# Mutations in a minibinder against a Kelch-like protein

The target was a Kelch-like protein from Desmophyllum pertusum, possibly a single domain of it.

Target sequence: MVTVVRGQIYAIEFNTSTEESTISRYNVELCSWETVLTSHQGCRVESCVVTAGNHLYVFGGKPPQASEYVAKAERFDTLENKWEEIADMQQARGCACGVATQGKIFVARGRKENIFLPQTCEMYNVSTNDGNLLEA

Starting binder sequence: MTRRQIVIVLLLKEGLSVVAPADKAGSSEEIIEIIRAAIREHADDPDVSRELRELLARVERPARR

Computed backbone of the complex, before any changes:
Amino acid sequence: MVTVVRGQIYAIEFNTSTEESTISRYNVELCSWETVLTSHQGCRVESCVVTAGNHLYVFGGKPPQASEYVAKAERFDTLENKWEEIADMQQARGCACGVATQGKIFVARGRKENIFLPQTCEMYNVSTNDGNLLEA
Amino acid sequence: MTRRQIVIVLLLKEGLSVVAPADKAGSSEEIIEIIRAAIREHADDPDVSRELRELLARVERPARR
């Protein structure tokens, strides 16, 4: 088992003008940020960001120029430094909250356009790459 | 007033991590403040607090090479 990738500081920035996400890593020895990847993937404002394992997950939100929230989900692999598309959420959501535990990510509440989703929750299973809508 | 959507992620040992919102990805002093705030927020979790203090020490005094 390898647990070497520890004590790292990342930043994800969503640039609304270029519609690009920028992943940066802080170089402690040089006291400076180093760009890891800039791409159009993962760039969604009002998205839910959650970490699990060595991945940074981005659920829902909307592209900066769009008017509607999406169900899209993506994750950034911090070991290979690339984005991967994963299974869509069951519902389009913005401003949702999320938590990861034991290989599962729960994404709850938020809104879809002007409709609040106060009692909805869905679960993403990391190992199977699929999700379920859960009822309260 | 427009705020950037920036998320700072502190990857710690043994799968522990902390995600913190930020107004900017800034200097080492701003990172130190983010880590100190995280230590206060997680004061009741000794494993996370210990890892955050180790990270803080590295940022305040970079390792020699």
């Amino acid at each position: 088992m390898v647990t070497v990738v520890r004590g790292q500081i990342y930043a994800i920035e969503f640039n609304t003008s270029t519609e690009e996400s920028t992943i940066s890593r802080y170089n402690v020895e040089l006291c400076s940020w180093e760009t890891v990847l800039t791409s159009h993937q993962g760039c969604r404002v009002e998205s839910c960001v959650v970490t699990a394992g060595n991945h940074l997950y981005v659920f829902g939100g909307k592209p900066p120029q769009a008017s509607e929230y999406v169900a899209k989900a993506e994750r950034f692999d911090t070991l290979e430094n690339k984005w991967e598309e994963i299974a869509d959420m069951q519902q389009a959501r913005g401003c949702a909250c999320g938590v990861a535990t034991q290989g599962k990510i729960f994404v709850a509440r938020g809104r879809k356009e002007n409709i609040f989703l106060p009692q909805t929750c869905e679960m993403y299973n990391v190992s199977t790459n699929d999700g379920n809508l859960l009822e309260a | 007033m427009t705020r950037r959507q920036i998320v700072i992620v502190l990857l710690l040992k043994e799968g522990l991590s902390v995600v913190a919102p930020a107004d900017k990805a800034g200097s080492s002093e701003e990172i130190i403040e983010i880590i100190r705030a995280a230590i206060r927020e997680h004061a009741d979790d000794p494993d996370v607090s210990r890892e955050l203090r180790e990270l803080l020490a590295r940022v305040e005094r970079p390792a020699r090479r």

All complexes were modelled and all binding outcomes predicted from them, rather than measured.

## Variant 1

Changing binder Ile31 to Val, Arg58 to His and Arg65 to Phe hurt predicted binding severely. Ile31, in the first helix, had rested against target Tyr26 and Trp33, and Arg58, in the second, had hydrogen-bonded to the target's Gly7 backbone. Arg65 had no steady partner. The variant could not be placed reliably, leaving the cause unclear, and the starting sequence remained the working design.

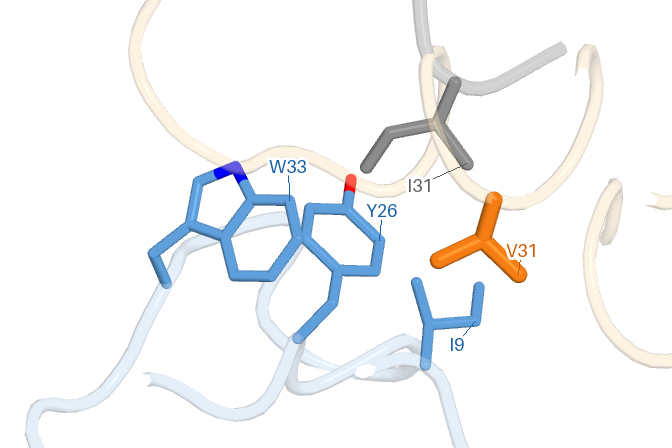
Ile31 to Val, overlaid on the earlier pose near target Ile9, Tyr26 and Trp33, with the old side chain gray, the new orange and target residues blue. Here and below, any dashes link polar atoms that lie close in one sampled model; the description keeps to bonds found in a majority of the models.

## Variant 2

Mutating Gln5 to Glu, Val7 to Tyr and Leu16 to Pro greatly improved predicted binding, and all three were carried forward. On the binder's first strand, Tyr7 kept valine's contact with target Val49 and added packing against target Ile12 and Phe14. Glu5 reproduced glutamine's contacts, while loop residue Pro16 only grazed target Thr51. Fuller coverage of a hydrophobic patch by the ring was the likeliest explanation, although no mutation was tested alone.

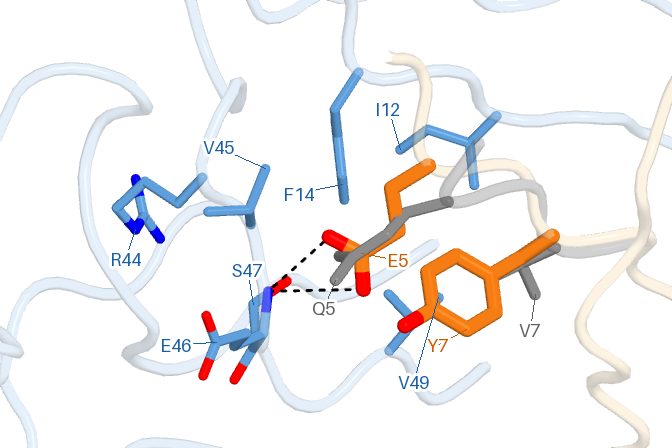
Gln5 to Glu and Val7 to Tyr near target Ile12, Phe14, Val45, Glu46 and Val49.

## Variant 3

Next came Lys13 to Pro and Ala25 to Tyr, two loop mutations that improved predicted binding and joined the working design. Lysine had scarcely reached target Val5, whereas proline packed against target Val5 and Asn54. Alanine had touched only target Trp33; tyrosine also covered target Ala11, Glu13 and Ser24, hydrogen-bonding to the glutamate. Either enlarged contact could have contributed.

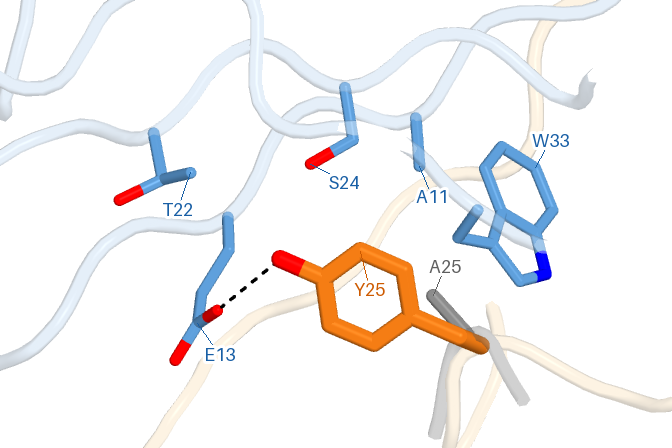
Ala25 to Tyr beside target Ala11, Glu13, Ser24 and Trp33.

## Variant 4

With Arg3 to Phe, Glu5 to Tyr and Leu10 to Met, all in the first strand, modelled binding was weaker than in the working design. Backbone pairing survived, but Phe3 stopped packing against target Thr16. Tyr5 reached that threonine while losing the hydrogen bond to the target's Glu46 backbone. Met10 only brushed target Ile9, where leucine had packed, suggesting a looser fit.

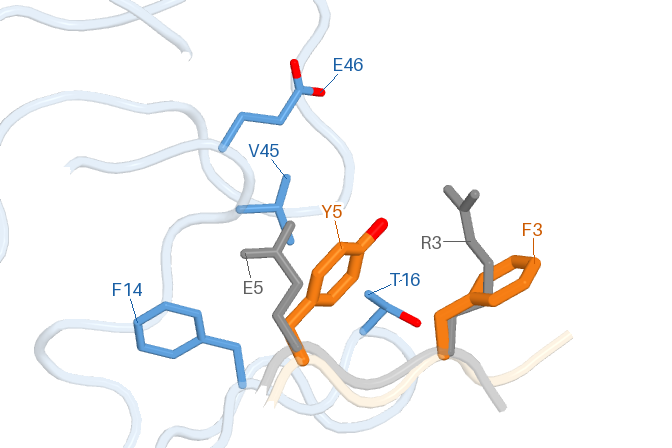
Glu5 to Tyr and Arg3 to Phe near target Phe14, Thr16, Val45 and Glu46.

## Variant 5

For Arg4 to Tyr and Leu11 to Val, expected binding was on par with the working design, which was retained. Tyr4 gave up a salt bridge to target Glu13 but lay against target Glu13 and Asn15. Val11 kept its backbone pairing and exchanged packing against target Gln8, Thr51 and Thr78 for Asn54. The salt bridge appeared dispensable, unless new contacts offset its loss.

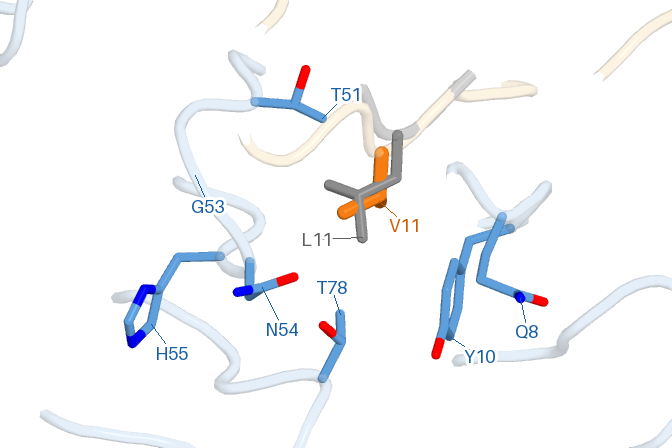
Leu11 to Val among target Gln8, Tyr10, Thr51, Asn54 and Thr78.

## Variant 6

Introducing Val19 to Trp and Val59 to Phe produced a large decline in predicted binding. In the second strand, Trp19 replaced packing against target Val49 with a hydrogen bond to its backbone. In the second helix, Phe59 lay against target Ile9, Tyr26 and Val28, where valine had made little contact. The added contacts did not explain the decline, though the bulky rings may have disturbed the fit.

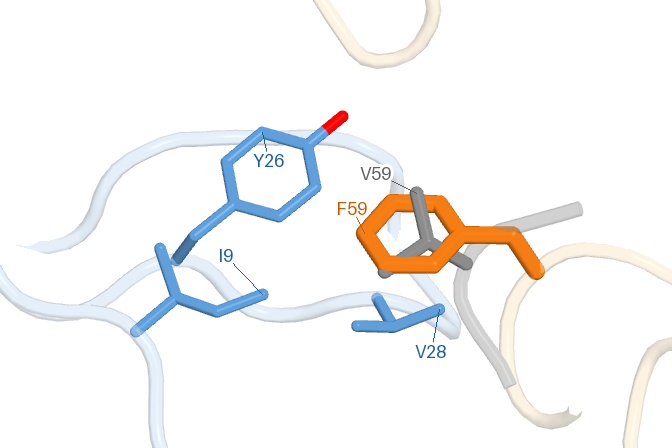
Val59 to Phe facing target Ile9, Tyr26 and Val28.

## Variant 7

Changing Leu55 to Trp and Val59 to Tyr hurt predicted binding badly. Leu55 had contacted target Ile9, and tryptophan extended onto target Gly7 and Gln8. Tyr59 met the same residues as Phe59 had, while binder Arg58 lost its hydrogen bond to target Gly7. This helix face seemed poorly suited to large aromatic side chains.

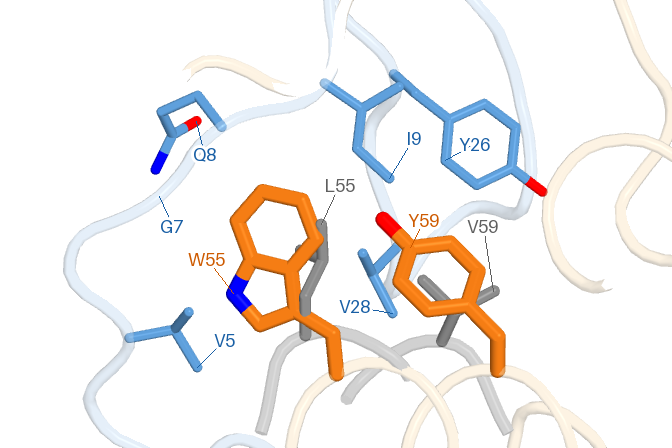
Leu55 to Trp and Val59 to Tyr near target Gly7, Gln8, Ile9, Tyr26 and Val28.

## Variant 8

Mutating Met1 to Ser and Pro62 to Ala improved predicted binding, and both were kept. Position 1 made little or no contact in either form. Ala62 settled against target Val28, which proline had only grazed, and binder Arg58 and Val59 also gained packing there. Proline lacks the amide hydrogen used in helical bonding, so its removal may have seated the second helix better.

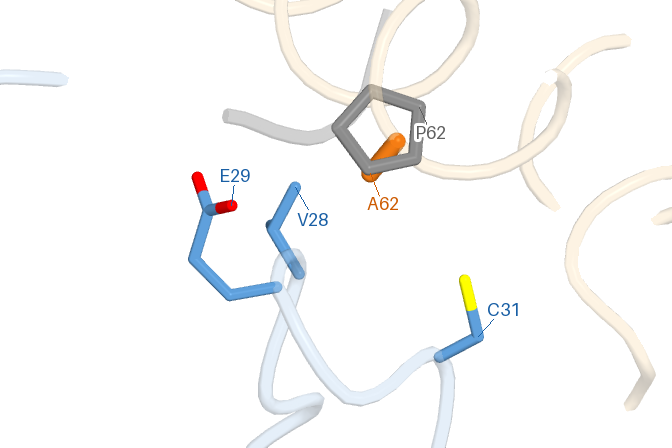
Pro62 to Ala beside target Val28, Glu29 and Cys31.

## Variant 9

Next came Val9 to Lys and Ile31 to Val, which greatly worsened predicted binding. Lys9 stayed paired with the target's Tyr10 backbone but no longer packed against that residue, reaching target Val49 instead. The shorter Val31 lost target Ile9. Both a charge in hydrophobic surroundings and thinner helix packing were plausible costs.

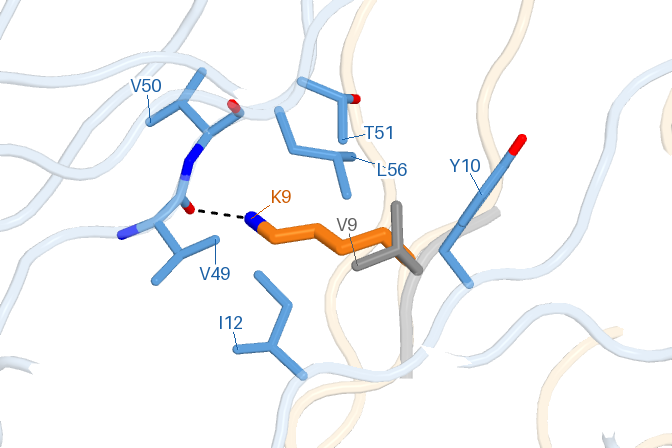
Val9 to Lys among target Tyr10, Ile12, Val49 and Leu56.

## Variant 10

With Glu5 to Lys and Ser17 to Arg, modelled binding was weaker than in the working design. Lys5 touched target Phe14 but lost target Val45 and the hydrogen bond to the target's Glu46 backbone. Loop residue Arg17 exchanged serine's hydrogen bonds with target Thr51 for bonding to the target's Gly53 backbone. The longer side chains probably matched these polar partners less well.

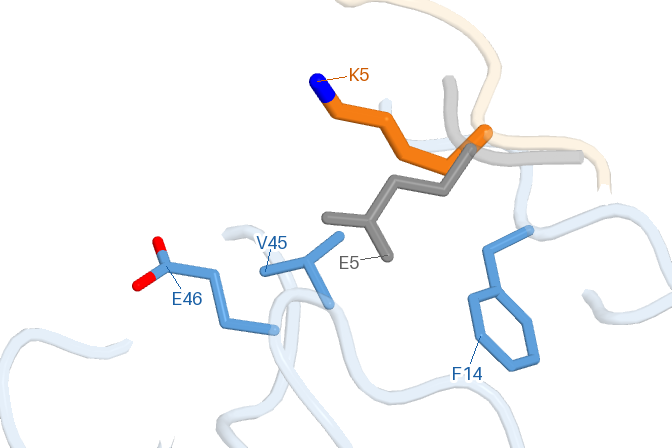
Glu5 to Lys near target Phe14, Val45 and Glu46.

## Variant 11

For Val9 to Ala, Leu11 to Phe and Leu55 to Trp, expected binding was far weaker than the working design's. Ala9 lost packing against target Tyr10, while Phe11 added target Asn54, His55 and Leu56. Trp55 again spread onto target Gly7 and Gln8. The extra contacts apparently could not offset a gap at position 9 or crowding at 55, though the effects were not separated.

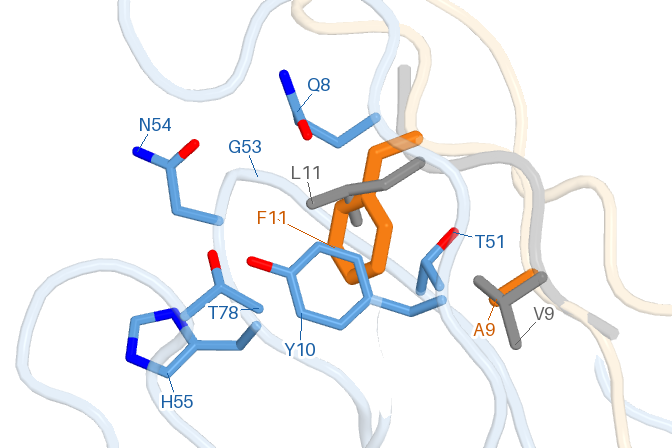
Leu11 to Phe and Val9 to Ala near target Tyr10, Thr51, Asn54 and His55.

## Variant 12

Introducing Thr2 to Val and Leu55 to Val gave no clear shift in predicted binding, and neither was kept. Near the binder's amino terminus, Val2 replaced a hydrogen bond to target Ser17 with one from its backbone to target Thr16. Val55 still packed against target Ile9 and added target Gly7, suggesting that a smaller aliphatic residue sufficed.

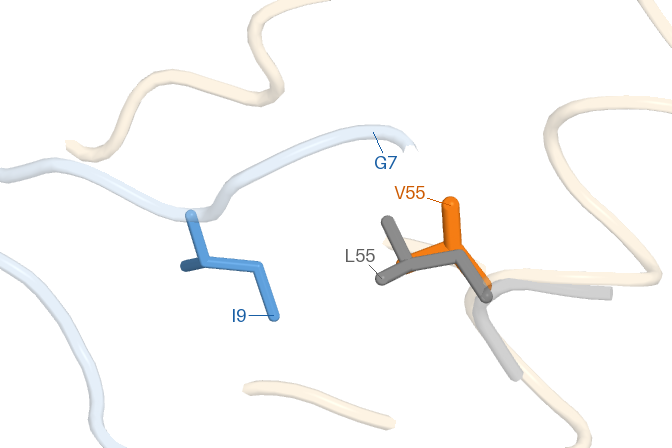
Leu55 to Val beside target Gly7 and Ile9.

## Variant 13

Changing Arg3 to Glu and Arg4 to Met was about neutral for predicted binding, so the working design stood. The arginines' salt bridges, to target Glu46 and Glu13 respectively, both disappeared. Glu3 retained backbone bonding to target Thr16, and Met4 still lay against target Glu13. Strand pairing seemed to matter more here than charge.

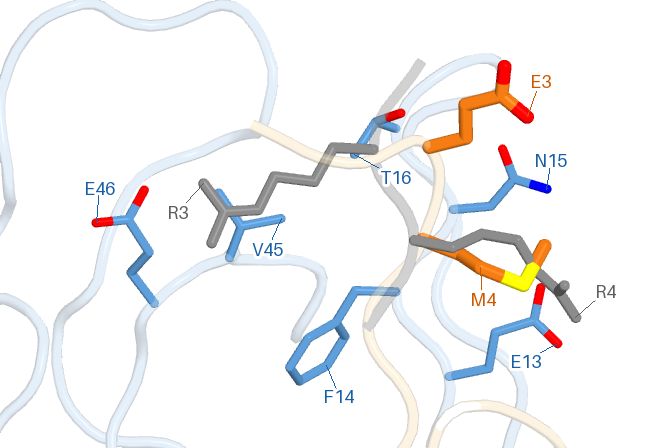
Arg3 to Glu and Arg4 to Met near target Glu13, Asn15, Thr16 and Glu46.

## Variant 14

Mutating Glu5 to Tyr, Ser17 to Gln and Arg58 to Gly impaired predicted binding. Tyr5 again lost the hydrogen bond to target Glu46, and Gln17 left target Thr51 for target Val50 and Gly98. Gly58 gave up the hydrogen bond to target Gly7 and most of arginine's packing. Glycine's flexibility may also have loosened the helix.

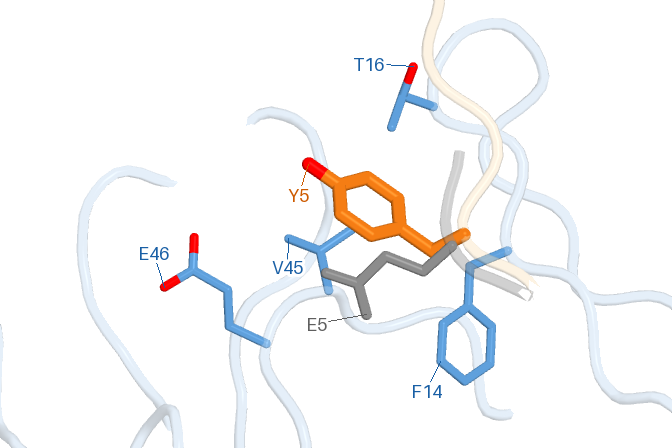
Glu5 to Tyr beside target Phe14, Thr16, Val45 and Glu46.

## Variant 15

Next came Val9 to Asn and Ala62 to Val, which worsened predicted binding. Asn9 kept valine's contacts, added a hydrogen bond to the target's Tyr10 backbone and reached target Thr51 and Leu56. Val62 touched target Glu29 as well as Val28. These gains did not explain the result, but asparagine generally suits strands less than valine does, and valine suits helices less than alanine.

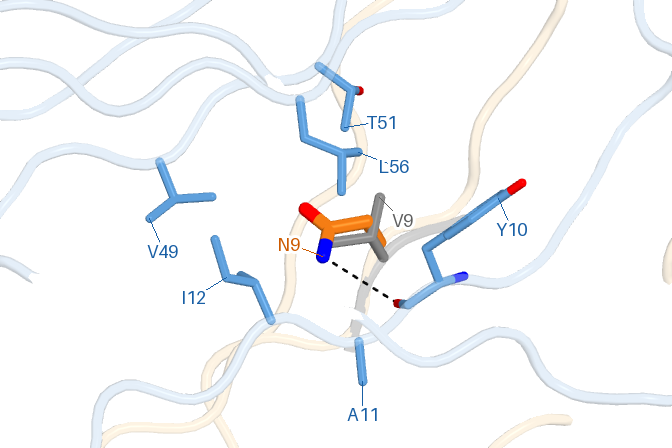
Val9 to Asn among target Tyr10, Val49, Thr51 and Leu56.

## Variant 16

With Glu5 to Val, Leu11 to Asn and Leu55 to Ser, modelled binding was far weaker than in the working design. Val5 lost the hydrogen bonds to target Phe14 and Glu46, Asn11 lost packing against target Thr51 and Thr78, and Ser55 no longer held target Ile9. The decline probably reflected weaker strand pairing and hydrophobic contact together.

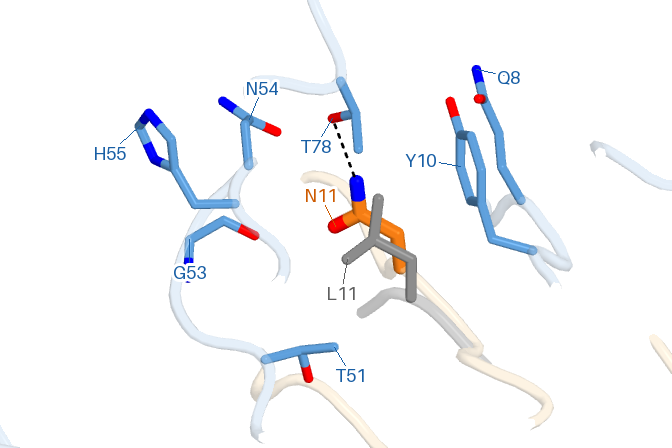
Leu11 to Asn near target Gln8, Tyr10, Thr51 and Thr78.

## Variant 17

For Arg3 to Asn and Tyr25 to Leu, expected binding roughly matched the working design's, and neither was adopted. Asn3 lost the salt bridge to target Glu46 but preserved its backbone bonds. Leu25 lost target Ala11 and tyrosine's hydrogen bond, yet still covered target Glu13 and Trp33, suggesting that the hydroxyl was not essential.

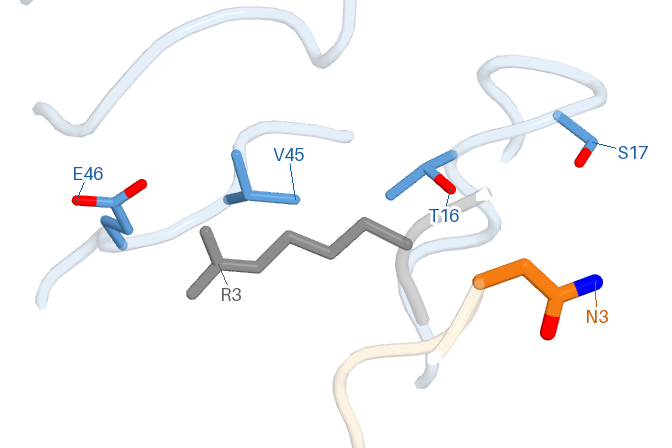
Arg3 to Asn beside target Thr16, Ser17, Val45 and Glu46.

## Final design and target preferences

Variant 8 was the best design, with far stronger predicted binding than the start. It carried Met1 to Ser, Gln5 to Glu, Val7 to Tyr, Lys13 to Pro, Ala25 to Tyr and Pro62 to Ala.

Final binder sequence: STRREIYIVLLLPEGPSVVAPADKYGSSEEIIEIIRAAIREHADDPDVSRELRELLARVERAARR

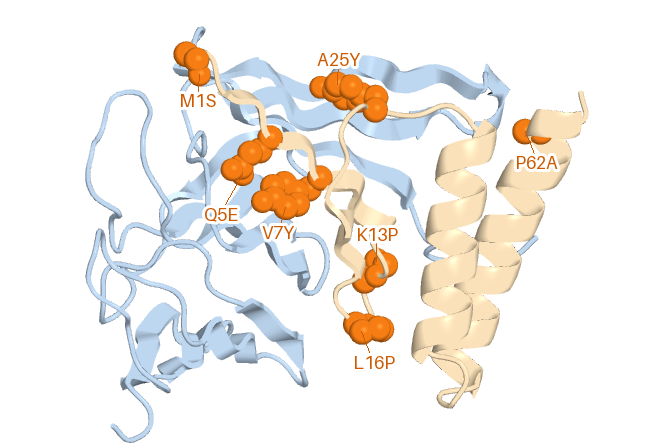
The final complex, with the target pale blue, the binder pale orange and side chains that differ from the start as orange spheres.

Because mutations always came in groups, preferences at single positions remained inferences. The predictions favored a binder strand, residues 3 to 11, paired with the target backbone from Gln8 to Thr16. Along it they favored Glu or Gln at 5 to bond with the target's Glu46 backbone, Tyr at 7 over target Ile12, Phe14 and Val49, Val at 9, and aliphatic residues at 10 and 11. The salt bridges from positions 3 and 4 were replaceable.

Elsewhere in the binder, they favored Pro at 13, Ser at 17 against target Thr51, and Tyr or Leu at 25 with Ile at 31 around target Trp33. The second helix fared best with Leu or Val at 55, Arg at 58, Val at 59 and Ala at 62, facing target Gly7, Ile9 and Val28. The predictions disfavored aromatic residues at 55 and 59, polar or undersized residues at 9, and losing the side-chain hydrogen bonds made by Glu5 and Ser17.